# Tuning a minibinder against a Burkholderiaceae glutaredoxin

The starting design was a 94-residue minibinder that rested two helices against a glutaredoxin from Burkholderiaceae. All structures and changes in binding described here came from computation, not experiment.

Target sequence: MTKTAPLTLYGRAWCHLCDDMRAALEPLLAEFGAQLVVIDVDSDPLLEARYNELVPVLVCDGVQLCHYHLDEARVRGALAARVAGAEPAR

Starting binder sequence: SKIKFSMAMIKQGPKEADKVLEEEGIESEKRKKALKKKLMIVLQDFHVEVGPGVEIEKEEMEKRLNEFVEEKLGDDEEAIEIVKKAIERVFALQ

Here is the predicted structure of the unmutated complex.
């Protein structure tokens, strides 16, 4: 288990864009040893109000990295920054 | 008058499609699921294409969506027909 929080994907059922984003994320998650939590925005009125028209939305450490389509550069940058910050200083 | 192509409209898609499928006499659950999947892909891709918050006259919005259906579904004439009928039903609710 890493000591960093998982990335959060806000999505919904019947959402091919959500499926595509998850598939594109898999190699990045594996490369950095990161975890993903998927949350259905329709299960919570506050999430629906915030994300309904934007789904899928990817968030890392409270920052929205992308929506609709994966922005690999931004995701890779965020994950790399977490690894650099987590390594012990000598 | 002008409307947005919202997620609320997209969510009406499956119910209206079920009504079209019943009217057309399509009974195969596998075929019905495939047609509804094509509808949802088209509606979600059009949602991205138009952009949230963009308001267009209702008739123009439906026209653009029907053109998009033909582009996305190519030569699948049955899917195009079913999807357009479902879209017509959704727009009638607006």
């Amino acid at each position: 288990m890493t000591k960093t929080a998982p990335l959060t994907l806000y999505g919904r059922a019947w959402c091919h864009l959500c499926d595509d984003m998850r598939a594109a994320l898999e190699p990045l998650l594996a490369e950095f040893g990161a975890q993903l939590v998927v949350i259905d925005v329709d299960s919570d009125p506050l999430l629906e109000a915030r994300y309904n028209e934007l789904v899928p939305v990817l968030v890392c450490d409270g920052v929205q990295l992308c929506h609709y389509h994966l922005d690999e550069a931004r995701v890779r940058g965020a994950l790399a920054a977490r690894v650099a910050g987590a390594e012990p200083a000598r | 008058s002008k409307i947005k192509f919202s997620m609320a409209m997209i969510k009406q898609g499956p119910k209206e499609a079920d009504k079209v499928l019943e009217e057309e006499g399509i009974e195969s659950e596998k075929r019905k699921k495939a047609l509804k999947k094509k509808l949802m892909i088209v509606l979600q891709d059009f949602h991205v294409e138009v952009g949230p918050g963009v308001e267009i006259e209702k008739e123009e919005m439906e026209k653009r969506l029907n053109e998009f259906v033909e582009e996305k579904l190519g030569d699948d004439e049955e899917a195009i027909e079913i999807v357009k009928k479902a879209i017509e039903r959704v727009f009638a609710l607006q």

On the binder's first helix, M7 lay against target R12 and N52 and made a backbone hydrogen bond to target E53. Binder K11 formed salt bridges with target D42 and E48 and hydrogen-bonded to N52, despite the nearby positive charge of target R12.

On the second helix, binder K36 and M40 leaned on W14 in a target loop, while binder I41, Q44 and D45 gathered around target H16. Farther along, binder H47 hydrogen-bonded to target E53, and binder V48 met target Y68. Each round mutated the best design so far, called the parent.

## Round 1: M7->R and V48->A

Together, M7->R and V48->A were expected to reduce affinity greatly. The variant could not be placed reliably on the target, so any explanation rested on the old contacts. Arginine may have been repelled by target R12, which methionine had touched, while alanine offered less surface to target Y68. The parent was kept.

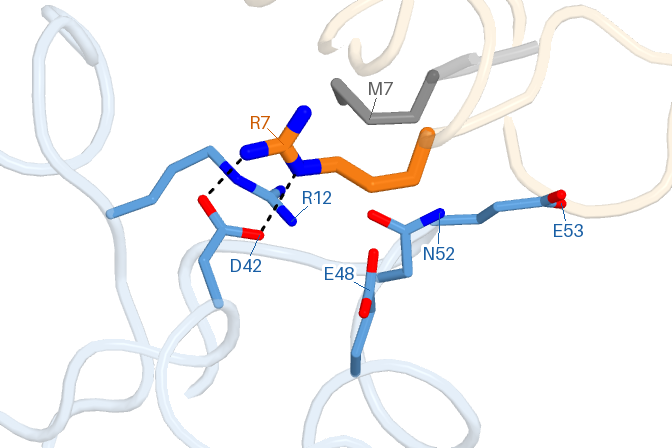
M7->R with target R12, D42, E48, N52 and E53, showing the old side chain in gray, the new one in orange and the target's residues in blue. Only one of the repeated predictions is pictured each time, with dashes for its possible hydrogen bonds; a bond that most other predictions lack is treated as absent in the text.

## Round 2: P14->K and L21->I

The first-helix mutations P14->K and L21->I were expected to enhance affinity greatly. Binder P14 had made no lasting target contact, but K14 lay against target W14. Position 21 stayed out of the interface before and after.

Lysine's long hydrocarbon stem suits an aromatic ring, and removing proline can steady a helix. Either effect might have helped, although a contribution from I21 could not be excluded. Both mutations were carried forward in the new parent.

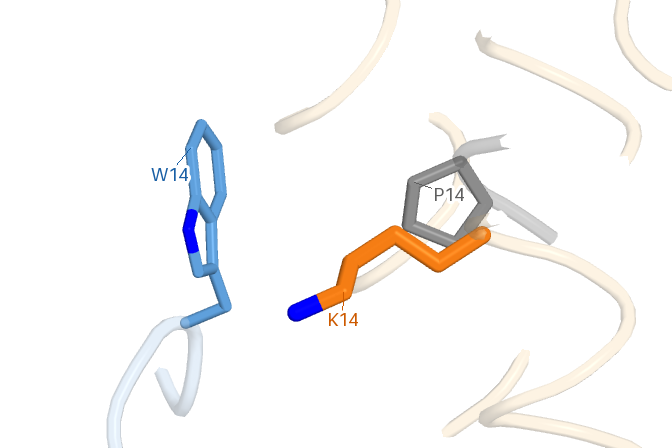
P14->K on the binder, shown with target W14.

## Round 3: K11->E and V48->I

A large reduction in affinity was expected from K11->E with V48->I. No dependable bound arrangement emerged. Binder K11 had paired with target D42 and E48, so glutamate probably turned attraction into repulsion, whatever it gained near target R12. The effect of the extra bulk beside target Y68 could not be separated out, and neither mutation was retained.

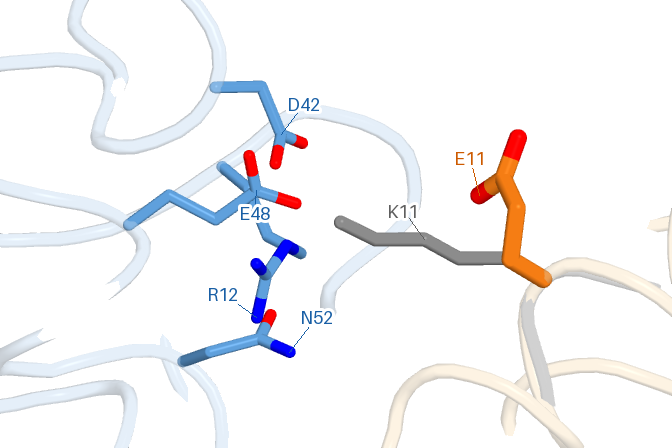
K11->E overlaid on the parent's pose, with target R12, D42, E48 and N52.

## Round 4: K33->E and Q44->L

Combining K33->E with Q44->L on the second helix was expected to reduce affinity sharply. In the parent, K33 only grazed target W14, whereas Q44 touched target C15 and H16 and hydrogen-bonded to the histidine. Leucine's side chain cannot make that bond, a plausible cost, though the variant's position was too uncertain to confirm it. The parent stood.

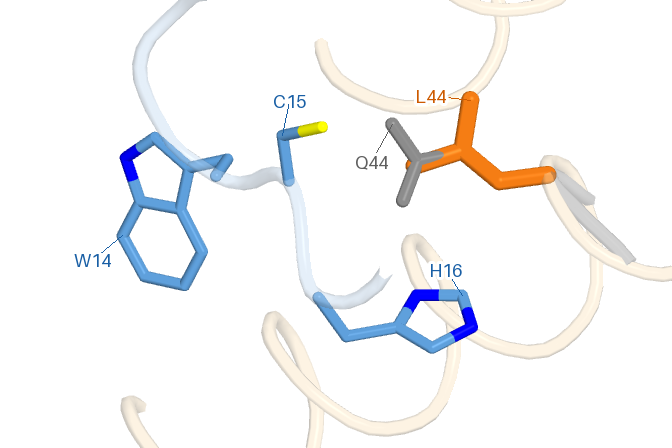
Q44->L superimposed on the parent's pose, beside target W14, C15 and H16.

## Round 5: S6->D and M40->R

With S6->D and M40->R, affinity was expected to fall steeply. Binder S6, in a loop, had brushed target E53, so aspartate may have brought like charges together. Arginine also put a charge where binder M40 had given target W14 a nonpolar partner. The variant found no clear seat on the target and was dropped.

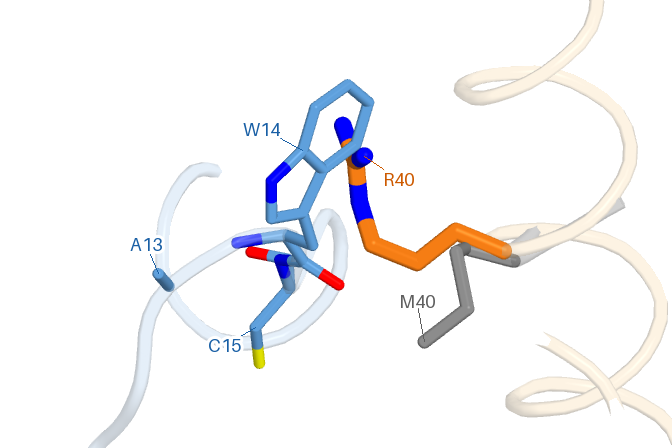
M40->R laid onto the parent's pose, near target A13, W14 and C15.

## Round 6: Q44->Y and V48->F

Two aromatic substitutions, Q44->Y and V48->F, were expected to reduce affinity substantially. The original residues sat one helical turn apart, with Q44 facing target C15 and H16 and V48 facing target Y68. Large rings might have crowded this face, but there was no trustworthy complex in which to check. The parent was unchanged.

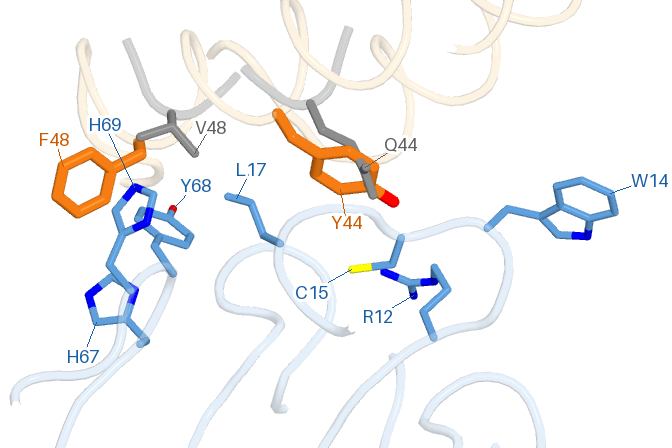
Q44->Y and V48->F among target R12, W14, C15, L17, H67, Y68 and H69.

## Round 7: M7->S, K36->L and D45->Q

The trio M7->S, K36->L and D45->Q was expected to reduce affinity by a wide margin. Its binding geometry was unresolved. Serine was probably too short to replace methionine against target R12 and N52. Leucine changed the shape offered to target W14, and glutamine removed the charge from a hydrogen-bond partner of target H16. None was carried forward.

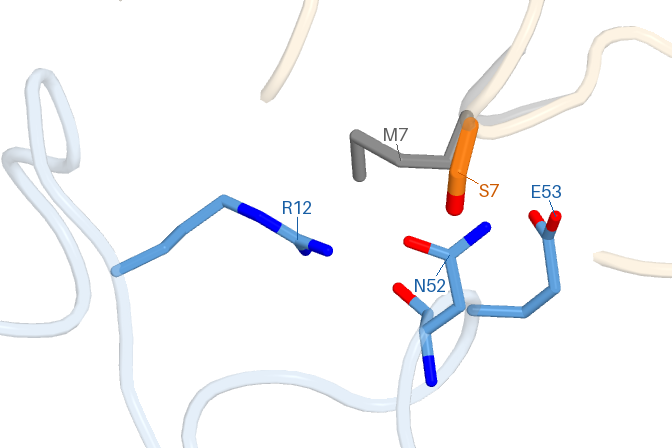
M7->S overlaid on the parent's pose, with target R12, N52 and E53.

## Round 8: M7->F, Q12->E and V48->I

Introducing M7->F, Q12->E and V48->I was expected to reduce affinity greatly. Binder Q12 had no persistent target partner, while M7 touched target R12 and N52 and V48 touched target Y68. Both contacting positions stayed hydrophobic, yet the variant lacked a convincing placement. Shape may therefore have mattered, although the added charge at position 12 could also have contributed. The parent remained.

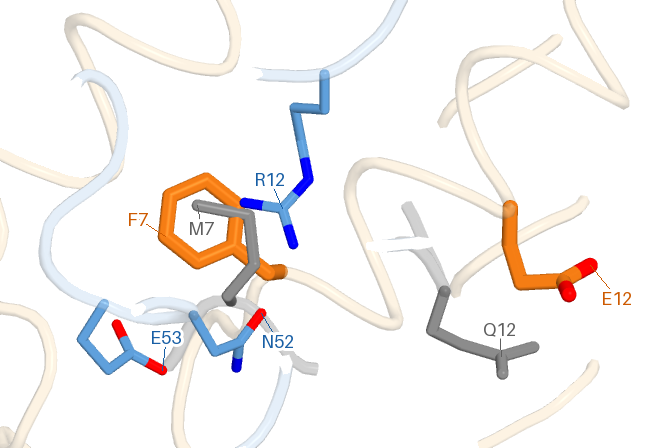
M7->F and Q12->E, shown with target R12, N52 and E53.

## Round 9: Q44->L and H47->F

Much lower affinity was expected when Q44->L was paired with H47->F. In the parent, Q44 hydrogen-bonded to target H16 and H47 to target E53. The replacements were roughly similar in size but nonpolar, which probably left those target groups without partners. New contacts could not be assigned with confidence, and the pair was discarded.

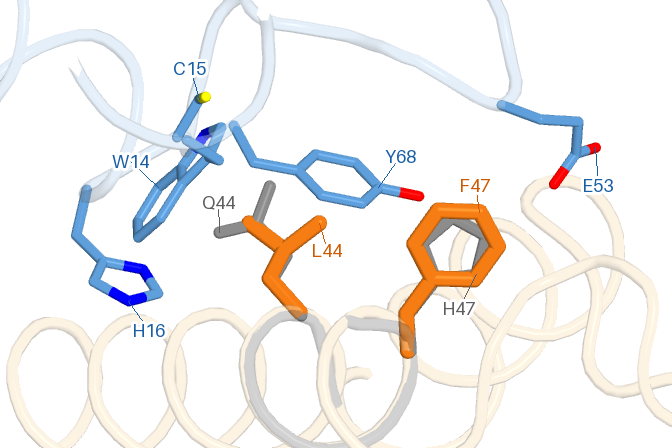
Q44->L and H47->F on the parent's pose, with target W14, C15, H16, E53 and Y68.

## Round 10: M7->E, K36->F and I41->H

The mutations M7->E, K36->F and I41->H were expected to reduce affinity severely. They altered the binder's contacts with target R12, W14 and H16 at once, leaving no well-defined complex. Glutamate might seem a good match for target R12, but position 7 also lay near acidic target E53. No single mutation could be blamed, and the parent was kept.

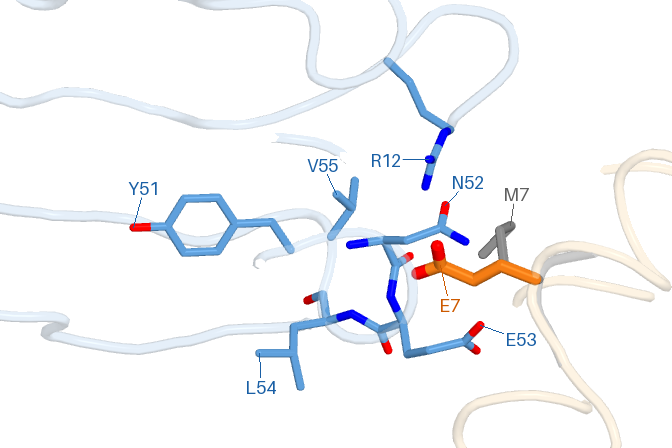
M7->E superimposed on the parent's pose, with target R12 and Y51 through V55.

## Round 11: D45->L and V48->Y

Making D45->L alongside V48->Y was expected to reduce affinity considerably. Leucine could not reproduce the hydrogen bond from binder D45 to target H16, and tyrosine may have been too large for valine's place against target Y68. How this variant would sit remained uncertain, and it was set aside.

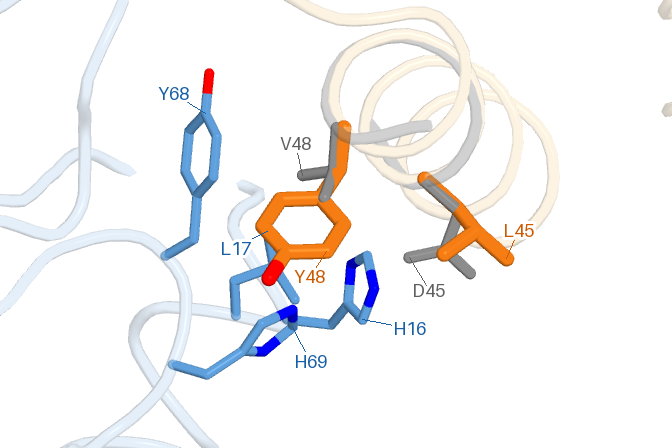
V48->Y and D45->L laid onto the parent's pose, with target H16, L17, Y68 and H69.

## Round 12: A8->G, K11->Q and K36->N

A steep loss of affinity was expected from A8->G, K11->Q and K36->N. The variant had no reliable orientation on the target. Neutral glutamine could not keep the salt bridges to target D42 and E48, and asparagine offered target W14 less hydrocarbon than lysine had. Binder A8 had only skimmed target E53, but glycine might have loosened the first helix. The parent stayed.

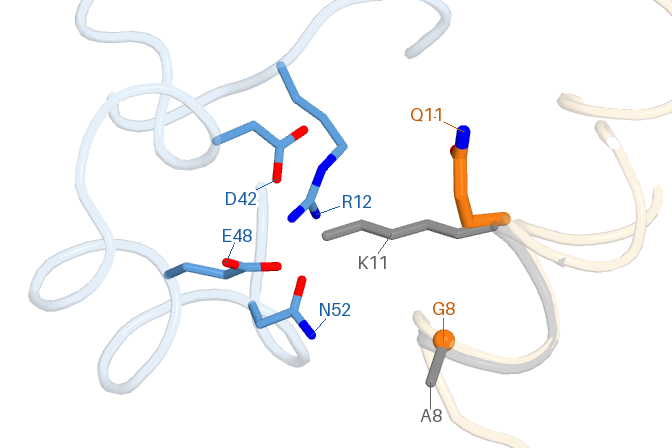
K11->Q and A8->G on the parent's pose, with target R12, D42, E48 and N52.

## Round 13: S6->K, K33->R and P52->L

The combination of S6->K, K33->R and P52->L was expected to enhance affinity. In the binder's loops, S6 had scarcely reached target E53, and P52 had only brushed target E53 and Y68. Both K6 and L52 now rested against E53. Binder R33, like the lysine before it, made just glancing contact with target W14.

The longer loop side chains plausibly filled out the interface, with lysine adding a complementary charge, but their separate effects were unknown. All three mutations passed into the new parent.

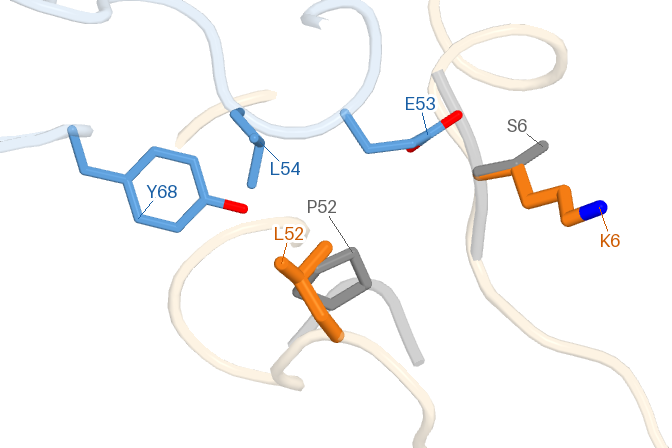
P52->L and S6->K, shown with target E53, L54 and Y68.

## Round 14: K36->Q and V48->A

Pairing K36->Q with V48->A was expected to reduce affinity. Binder Q36 still met target W14, and A48 still met target Y68, but contacts changed elsewhere. Binder Q44 gained a hydrogen bond to the backbone of target H16, while M7 lost touch with target R12. Binder K11 lost its salt bridge to target D42 and its hydrogen bond to N52.

This suggested that mutations on the second helix had shifted how the first one sat. The parent was retained.

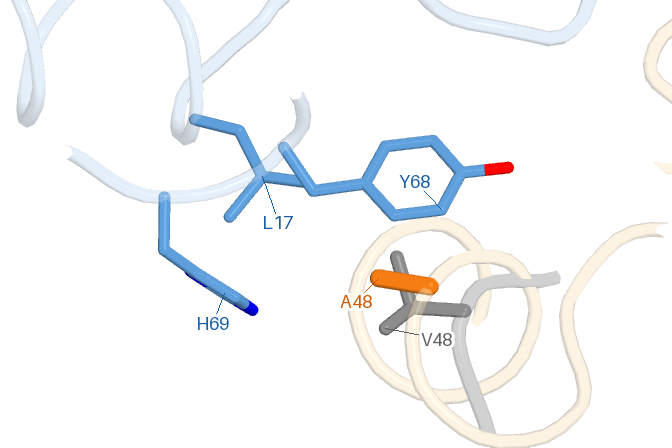
V48->A beside target L17, Y68 and H69.

## Round 15: K37->Y and M40->W

Affinity was expected to drop sharply with K37->Y and M40->W. Binder K37 had been at the fringe of target W14, while M40 lay against it. Aromatic rings can stack with tryptophan, but these may have fitted less readily than the flexible chains they replaced. No credible binding arrangement was found, and the parent stood.

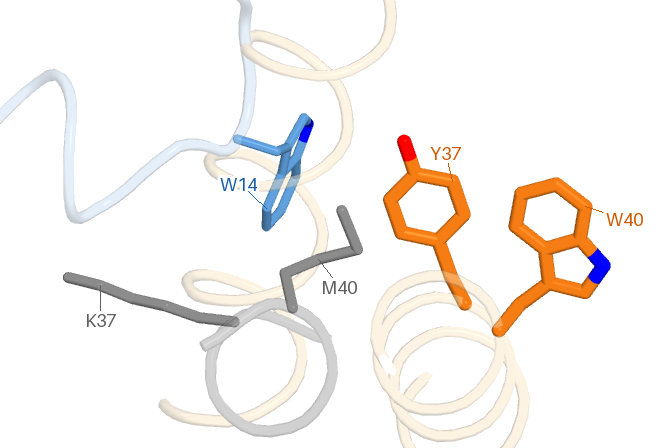
M40->W and K37->Y overlaid on the parent's pose, with target W14.

## Round 16: M7->I and D45->Y

Together, M7->I and D45->Y were expected to reduce affinity greatly. Branched isoleucine may have lacked methionine's reach toward target R12 and N52, while tyrosine replaced a compact acidic partner of target H16 with a bulky ring. The variant's placement was doubtful, and neither mutation was kept.

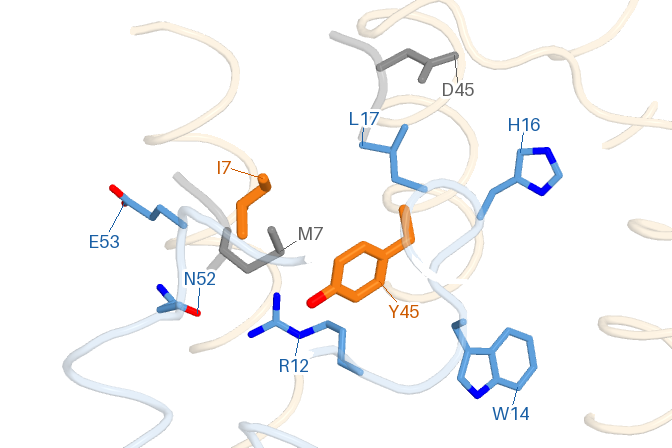
M7->I and D45->Y with target R12, W14, H16, L17, N52 and E53.

## The final design and what the target favored

The best design came from round 13 and carried S6->K, P14->K, L21->I, K33->R and P52->L. Together these were expected to enhance affinity greatly over the start, and the interface was modelled with confidence.

Final binder sequence: SKIKFKMAMIKQGKKEADKVIEEEGIESEKRKRALKKKLMIVLQDFHVEVGLGVEIEKEEMEKRLNEFVEEKLGDDEEAIEIVKKAIERVFALQ

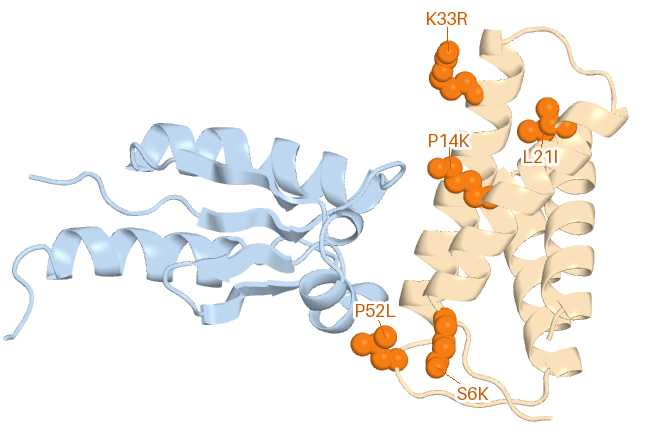
The whole final complex, with the target in pale blue, the binder in pale orange and side chains that differ from the start as orange spheres.

Because mutations always came in groups, preferences at single positions remained inferences. On the binder's first helix, the predictions favored flexible methionine at position 7 against target R12 and N52, and a positive charge at 11 for target D42 and E48. Around target W14, they favored the long, unbranched chains of binder K14, K36 and M40.

Target H16 was best served by hydrophobic I41 and hydrogen-bonding Q44 and D45 on the binder. Polar H47 hydrogen-bonded to target E53 and Y68 in the final model, and compact V48 sat against Y68. Every variant with a smaller or larger residue at position 48 had lower predicted affinity.

The predictions disfavored combinations that removed the charge at binder position 11, replaced hydrogen-bonding groups with nonpolar ones, or put large rings into the established interface. They favored leaving that core intact and adding contact from underused binder positions, as K14 did with target W14 and K6 and L52 did with target E53.